The target was ribosomal RNA small subunit methyltransferase E from Clostridia, with the sequence: MPLFFIKETPVAGKVVKITGEDAHHISKVLRYKKGDIIEVSNGISYSGEGIIEEIDNKNNIIKVKIIKEEKDESGFTEITLFQAIPKGQKFDLIVQKNVEIGVKRIVPVFTKRIIPRYEEVKISDKIERWNKIAMEAAKQCKRKDIPLVEKPLNFQQLQEKIKNFDFFLVPWENEKSLTLKQVMNNIKKGEAQKIAIFIGPEGGFDEEEIKNCVEKGAIPLTLGKRILRTETAGFVVSTIMMYELADLGG

The starting binder was a nanobody (VHH) of 125 residues: EVQLVESGGGVVQPGGSLRLSCAASGFTSPPLSEYWYRQAAGIERELIASIVLNGFLWYVDSVKGRFTISRDNSENTMYLQMNSLRAEDTGLYYCAKLVIRDPTEDEPGMLETYWGQGTLVTVSS

The two are predicted to dock like this:
């Protein structure tokens, strides 16, 4: 059963509209007709099954009557990935893979060791592209909530966010004693609802960056003896978090 | 000169208590993280407790509920209160501190872990 995202909240008995590329896909590619059943989601917390009630090929609109609804009230821990922006197209991959794992939010971060700052217009274009990647990845893996790629933060703005999380974790190669495995018990017993993971750039964090984060509440830890690349580290930690605290692994 | 000196070890009966101290001197700023390690004969050192600058505490399961790490910044001293001691708690206890040293005229700032020499705890009947 294919999944489509809609702007409206699906409520049983309500008729919602599917337009654009999705309407074309339903009618022309899938060749669905009146009476066929599809799945819809508002991309946040509501999803439902709907019966195609009308196909308007002239205006490229499909009307779908919702026959049952579901609200996601799982209560799983919410994982936010703060990711220092790497060189090249690596951020595209980071978005795609972390959407599949189930990360709730992805926040790009500018740090002192990041290569040159984006112009305002180019930033807007990249955010739009990253959010399109997130939506397409969510569709492909049948994830009903669309994770948000937020506006990039500088380091000072990131520090202001640390207090908003129950745990704010910073994998850092110079922390050699306290491990993620060791901290996991505190996270589970605390029944944390919001966890952040801050992944640094290819060159790592400087000492002032780490000190400032820790003073604001961040917890430095090691992922083990091997040094993971920036694009790998976030995926690994997110996977562990989703396995231990949410729905990954069954 | 930065120095860490542990004290408070000794011989105690099972069920007894000891309080270890880690006195620090020569530090110009607070440590980022502070640790207690334990080493039994023939075994690698084991991290048993830590305290992060922001107050976050961690304990290994075998000591949780019996041991308490704390610090007194006015005395530059870290403590490990050990209650309900067991024979398996016998070992050499080390403190360690992860510090970012401020730059000087001759040296840049640097990240360094400092270790004490250890204090022996023996739990025997």
């Amino acid at each position: 059963m294919p999944l489509f995202f809609i702007k409206e909240t699906p409520v049983a008995g309500k008729v919602v509209k599917i337009t654009g590329e999705d309407a074309h896909h339903i009618s022309k590619v899938l060749r669905y007709k009146k009476g066929d059943i599809i799945e819809v989601s508002n991309g946040i917390s509501y999803s439902g099954e709907g019966i195609i009630e009308e196909i308007d090929n002239k205006n490229n609109i499909i009307k779908v009557k919702i026959i049952k609804e579901e609200k996601d009230e799982s209560g799983f821990t919410e994982i936010t990935l703060f990711q220092a922006i790497p060189k090249g197209q690596k951020f595209d991959l980071i978005v795609q893979k972390n959407v599949e794992i189930g990360v709730k939010r992805i926040v790009p971060v500018f740090t002192k060791r990041i290569i040159p700052r984006y112009e305002e217009v180019k930033i807007s274009d990249k955010i739009e592209r990253w959010n399109k990647i997130a939506m397409e990845a969510a569709k492909q893996c049948k994830r009903k909530d669309i994770p948000l790629v937020e506006k990039p933060l500088n380091f000072q703005q990131l520090q202001e966010k640390i207090k908003n999380f129950d745990f704010f974790l910073v994998p850092w190669e110079n922390e050699k004693s306290l491990t993620l495995k060791q901290v996991m018990n505190n996270i589970k017993k605390g029944e944390a609802q919001k966890i952040a993971i801050f992944i640094g750039p290819e060159g790592g964090f400087d000492e002032e960056e780490i000190k400032n984060c820790v003073e604001k509440g961040a917890i430095p830890l090691t992922l083990g003896k091997r040094i993971l690349r920036t694009e790998t580290a976030g995926f690994v930690v997110s996977t562990i978090m989703m396995y231990e605290l949410a729905d990954l692994g069954g | 000169e930065v120095q860490l000196v542990e004290s408070g070890g000794g011989v105690v009966q099972p069920g007894g208590s000891l309080r270890l101290s880690c006195a620090a001197s020569g530090f110009t700023s607070p440590p980022l993280s502070e640790y207690w390690y334990r080493q039994a004969a023939g075994i690698e050192r084991e991290l048993i407790a830590s305290i992060v600058l922001n107050g976050f505490l961690w304990y290994v399961d075998s000591v949780k509920g019996r041991f308490t790490i704390s610090r007194d910044n006015s005395e530059n001293t870290m403590y490990l209160q050990m209650n309900s001691l067991r024979a398996e708690d016998t070992g050499l206890y080390y403190c360690a501190k992860l510090v970012i040293r401020d730059p000087t005229e001759d040296e840049p700032g640097m990240l360094e872990t400092y270790w004490g020499q250890g204090t022996l705890v023996t739990v025997s009947s």

The site combined helical target residues, including Q182, V183, N186, E207, K211 and V214, with the strand residues F167, I219 and P220 and with loops around W172, S177 and G217. Numbering ran sequentially along each chain, without an antibody scheme, and every residue cited with a number above 125 belonged to the target, the rest to the binder. All structures and effects on binding were computed, and none was measured. Each round changed the working design, meaning the best variant up to that point.

The first round made the replacement L32V in CDR1, where the leucine lay against target W172, K211 and V214. Its effect was to lower predicted affinity sharply. The variant could not be placed on the target with confidence, so its contacts offered no explanation, although valine may have been too short to fill the space.

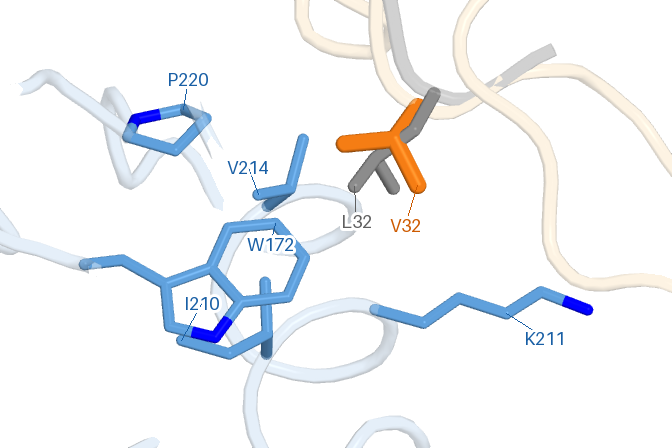
L32V is shown with the old side chain in gray, the new one in orange, and target W172, I210, K211, V214 and P220 in blue. Dashes in these pictures mark polar contacts in a single prediction; a bond that most other predictions lack is treated as absent in the text.

The second round tested N54V in CDR2. The asparagine rested on target G217 and formed hydrogen bonds to the backbone of G217 and A218. When valine was introduced, the modelled complex was far weaker. No reliable arrangement emerged, but a valine side chain cannot form hydrogen bonds, which suggested one cause.

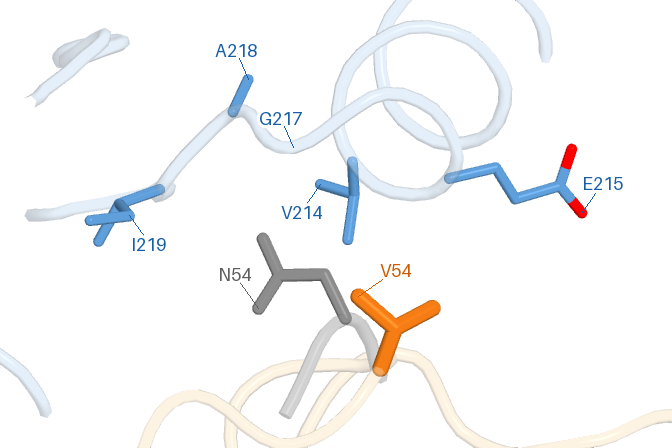
The N54V variant is laid onto the earlier design's pose, beside target V214, E215, G217, A218 and I219.

In the third round, N54T exchanged the same backbone-binding asparagine for a small hydroxyl-bearing residue. This yielded a binder expected to grip the target much less firmly than the working design. Its placement was also uncertain, and polarity alone was apparently no substitute for the longer amide.

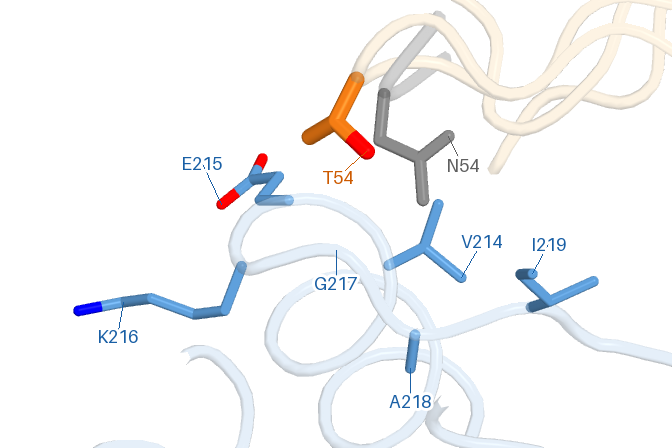
N54T is shown with the target stretch from V214 to I219.

The fourth round, N54I, put a larger hydrocarbon in place of the amide that bonded to G217 and A218. Recognition of the target was predicted to deteriorate severely, again without a trustworthy pose. Valine, threonine and isoleucine all lack the amide and all branch at the beta carbon, so either feature could have been responsible. The starting sequence remained the working design.

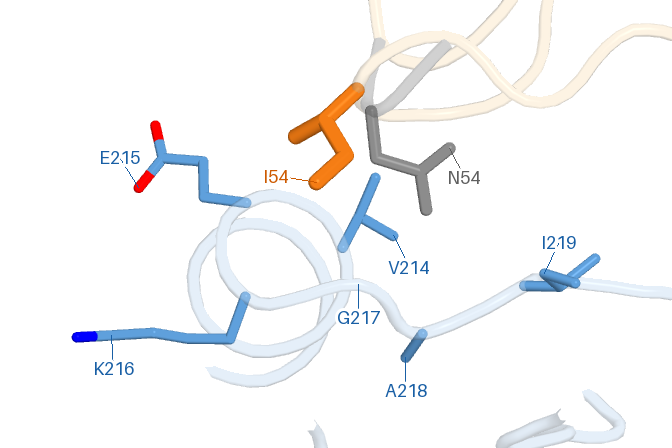
The N54I variant is superposed on the earlier design's pose, with target residues V214 to I219.

The fifth round moved to CDR3 with I100Y, at an isoleucine that touched target E207 and K211. The variant won on predicted affinity and became the working design. Tyrosine kept both neighbours and also reached E208, probably because its broad ring covered more of the helix surface. Elsewhere, binder L53 met E215, while L111 gained I210 and a hydrogen bond from its backbone to E207. In exchange, L32 left W172, L111 left N174, and N54 lost its bond to A218.

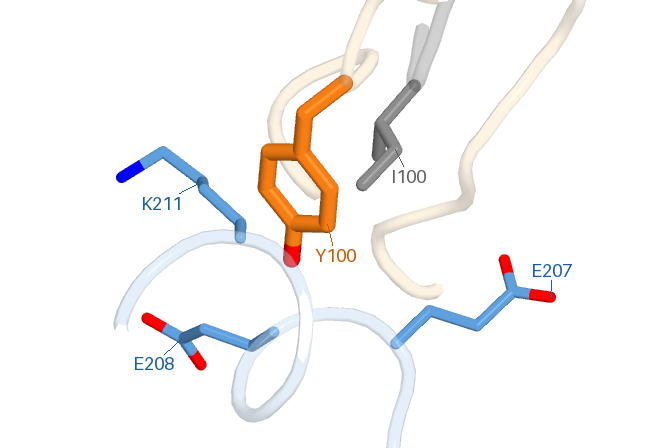
I100Y is shown with target E207, E208 and K211.

The sixth round applied N54T to the Y100 background, in which the asparagine touched G217 and bonded to its backbone. With this replacement, affinity was expected to decrease, and N54 was retained. Threonine still lay against G217 but made no hydrogen bond, supporting the inference that the amide's reach to the target backbone mattered.

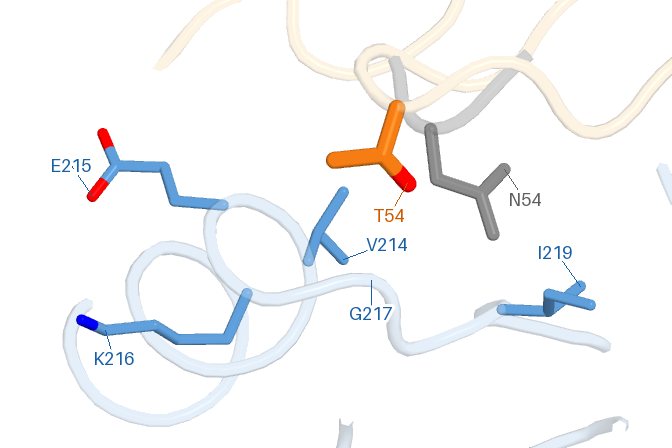
N54T is shown in the Y100 background with target V214, E215, K216, G217 and I219.

The seventh round tried L32W, at a leucine that now contacted target K211 and V214. The result was a steep fall in computed affinity. No dependable complex was obtained, leaving it a conjecture that the indole was too bulky for a space that suited leucine.

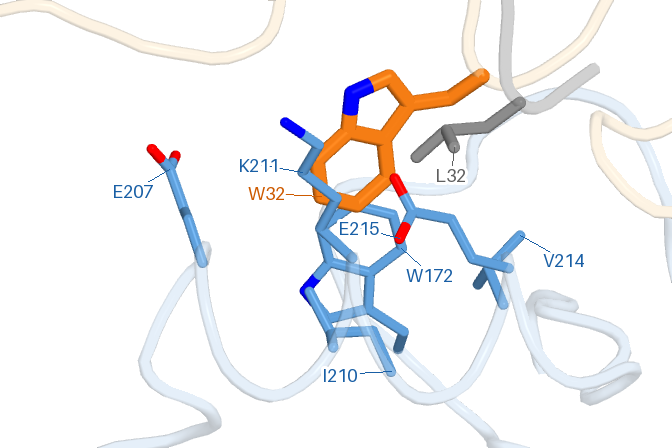
L32W is shown among target W172, E207, I210, K211, V214 and E215.

The eighth round introduced F56Y in CDR2, where the phenylalanine sat in a largely hydrophobic patch formed by target F167, L178, V183, N186 and I219. With the hydroxyl added, the predicted complex was weaker, and F56 stayed. Tyrosine preserved all those contacts and even formed a hydrogen bond to N186. That bond may not have repaid the cost of removing water from a hydroxyl in such nonpolar surroundings.

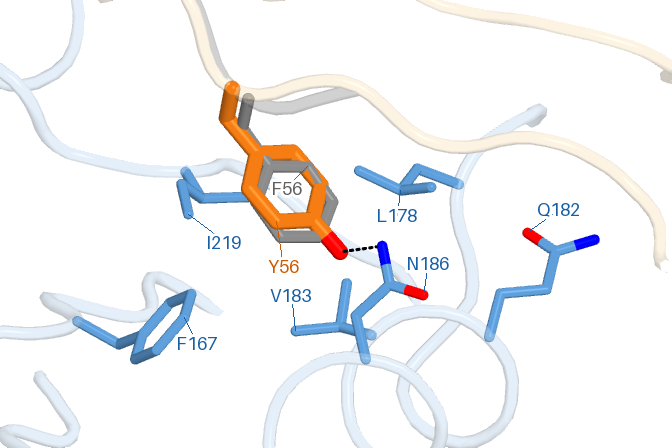
F56Y is shown with target F167, L178, Q182, V183, N186 and I219.

The ninth round made G109I in CDR3, at a glycine that only grazed target E207. It yielded a binder modelled to hold the target less firmly, and was not kept. Isoleucine made hardly any contact either. Around it, L32 regained W172, N54 recovered its bond to A218, and Y100 bonded to the backbone of E207, whereas Y100 lost E208 and L111 lost I210. These mixed changes did not explain the outcome, though the loop may have needed glycine's flexibility.

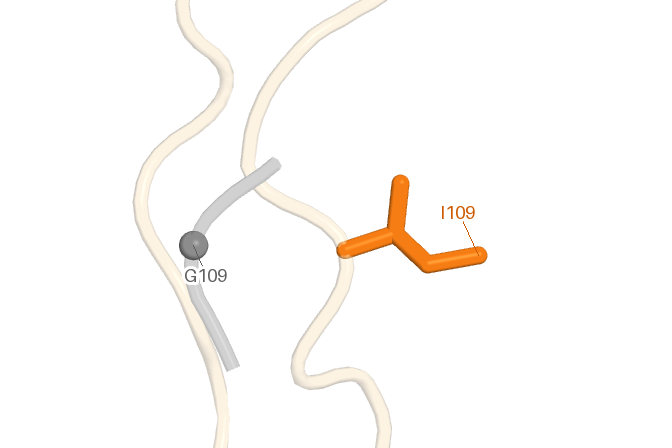
G109I is shown with the old binder laid onto the new pose and no target residue near enough to draw.

The tenth round tested S33V in CDR1, where the serine made only glancing contact with target P220. Recognition of the target was predicted to improve, and V33 joined Y100 in the working design. Valine packed against P220, while binder F56 lost contact with L178. The nonpolar proline ring was presumably better matched by methyl groups than by a hydroxyl.

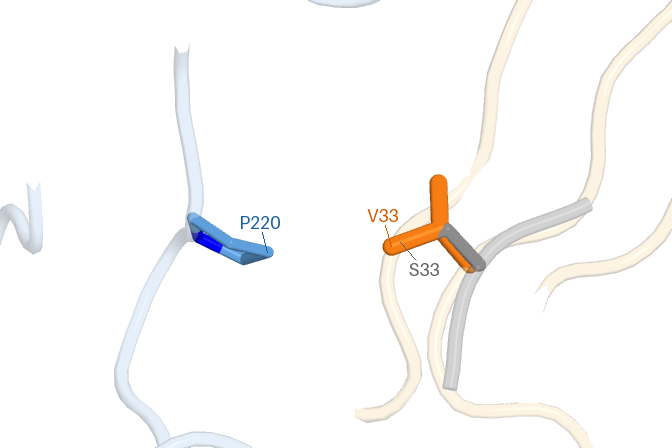
S33V is shown beside target P220.

The eleventh round examined Y100L, at a tyrosine then lying against target E208 and K211. Against the working design, the variant lost heavily on predicted affinity. Leucine retained only K211. Together with the earlier comparison against isoleucine, this suggested that aliphatic side chains spanned this face of the helix less well than tyrosine.

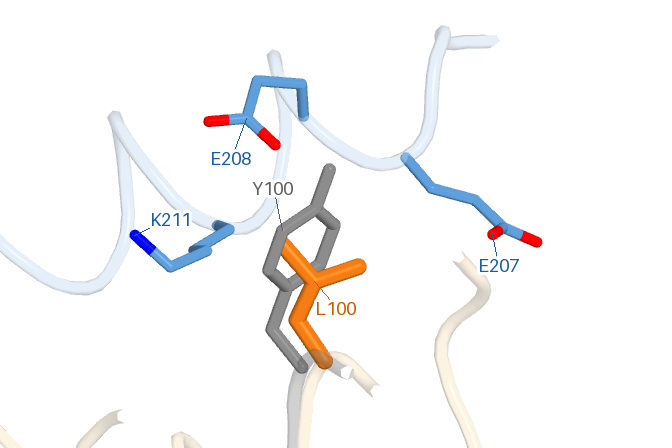
Y100L is shown with target E207, E208 and K211.

The twelfth round made Y35R in CDR1, where the tyrosine formed a hydrogen bond to target E175 and leaned on S177. With arginine present, affinity was expected to decrease greatly, so Y35 was kept. Arginine formed a salt bridge with E175 and still touched S177, but binder V33 came away from P220. A charge pair on a flexible side chain may have been poor compensation for a rigid ring that helped to seat CDR1.

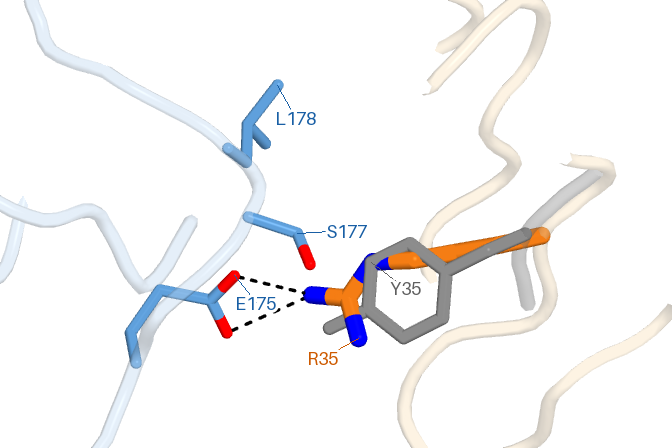
Y35R is shown with target E175, S177 and L178.

The thirteenth round introduced L32Y at the leucine adjoining target K211 and V214. This lowered predicted affinity by a wide margin, and the working design was unchanged. Tyrosine kept both contacts and added packing and a hydrogen bond with E215, while binder M110 reached E207. However, W58 no longer packed against L178, nor Y100 against E208, nor L111 against E207. The larger ring probably shifted the binder, gaining local contacts at the expense of distant ones.

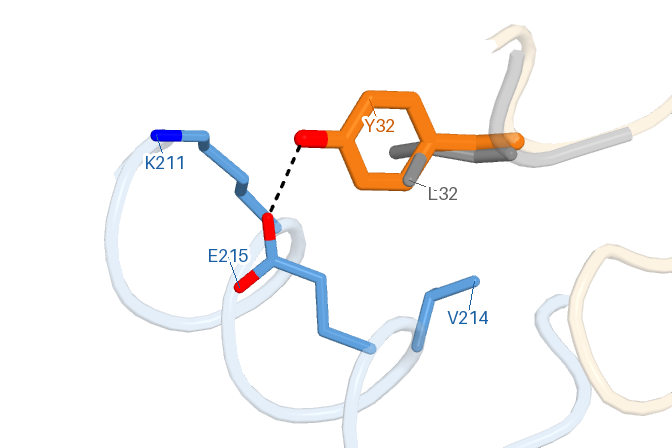
L32Y is shown with target K211, V214 and E215.

The fourteenth round tested W58V in CDR2, where the tryptophan lay on target L178 and Q182. When valine was introduced, the modelled complex was tighter, and the replacement was carried forward. Valine kept both neighbours and added N186. Binder Y35 gained L178, F56 gained I187, and the backbone hydrogen bond to N186 passed from L57 to Y59. Binder L47 left S177, and K64 was no longer close to the like charge of target K189. Removing the bulky indole may have let this side of the nanobody settle more favorably against the helix.

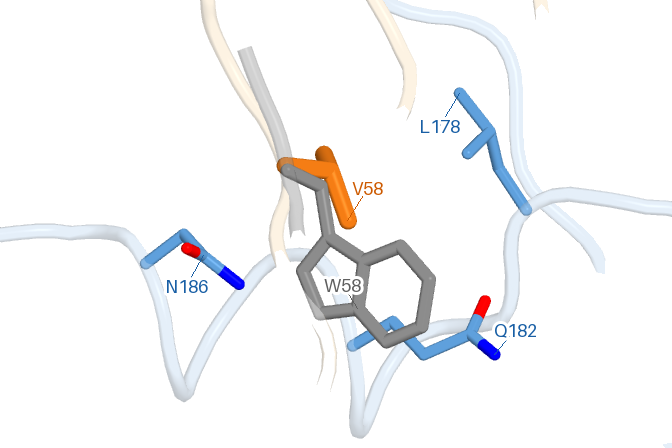
W58V is shown with target L178, Q182 and N186.

The best design overall, S33V/W58V/I100Y, ranked far above the start in predicted binding and had a confidently modelled interface. Its sequence was: EVQLVESGGGVVQPGGSLRLSCAASGFTSPPLVEYWYRQAAGIERELIASIVLNGFLVYVDSVKGRFTISRDNSENTMYLQMNSLRAEDTGLYYCAKLVYRDPTEDEPGMLETYWGQGTLVTVSS

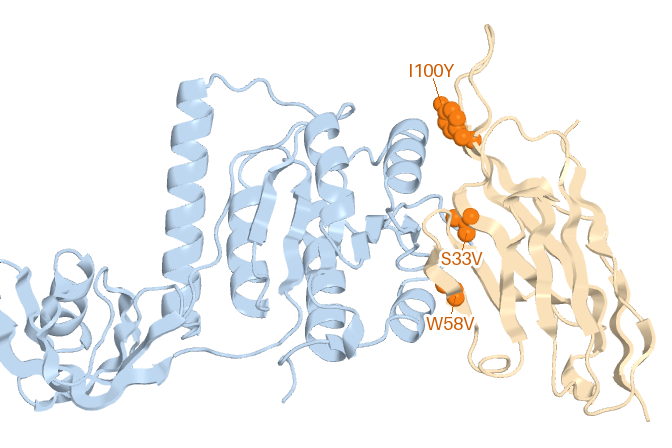
The whole final complex is shown with the target in pale blue, the binder in pale orange, and the side chains of S33V/W58V/I100Y as orange spheres.

Taken together, the predictions favored side chains closely matched in size and chemistry to each part of the site. Along the target helix bearing E208, K211 and V214, they preferred a broad tyrosine at binder position 100 and a medium-sized leucine at 32, with L111 packing nearby. They favored compact, nonpolar valines at 33, against P220, and at 58, against L178, Q182 and N186. Phenylalanine at 56 suited the hydrophobic patch around F167 and I219, asparagine at 54 supplied a hydrogen bond to the G217 backbone, and tyrosine at 35 covered S177 and L178.

The predictions disfavored shortening L32 or making it aromatic, beta-branched residues at 54, leucine or isoleucine at 100, tryptophan at 58, and isoleucine in place of G109. They also cautioned against judging a replacement by a new polar contact, since F56Y, Y35R and L32Y each formed one and each lowered predicted affinity.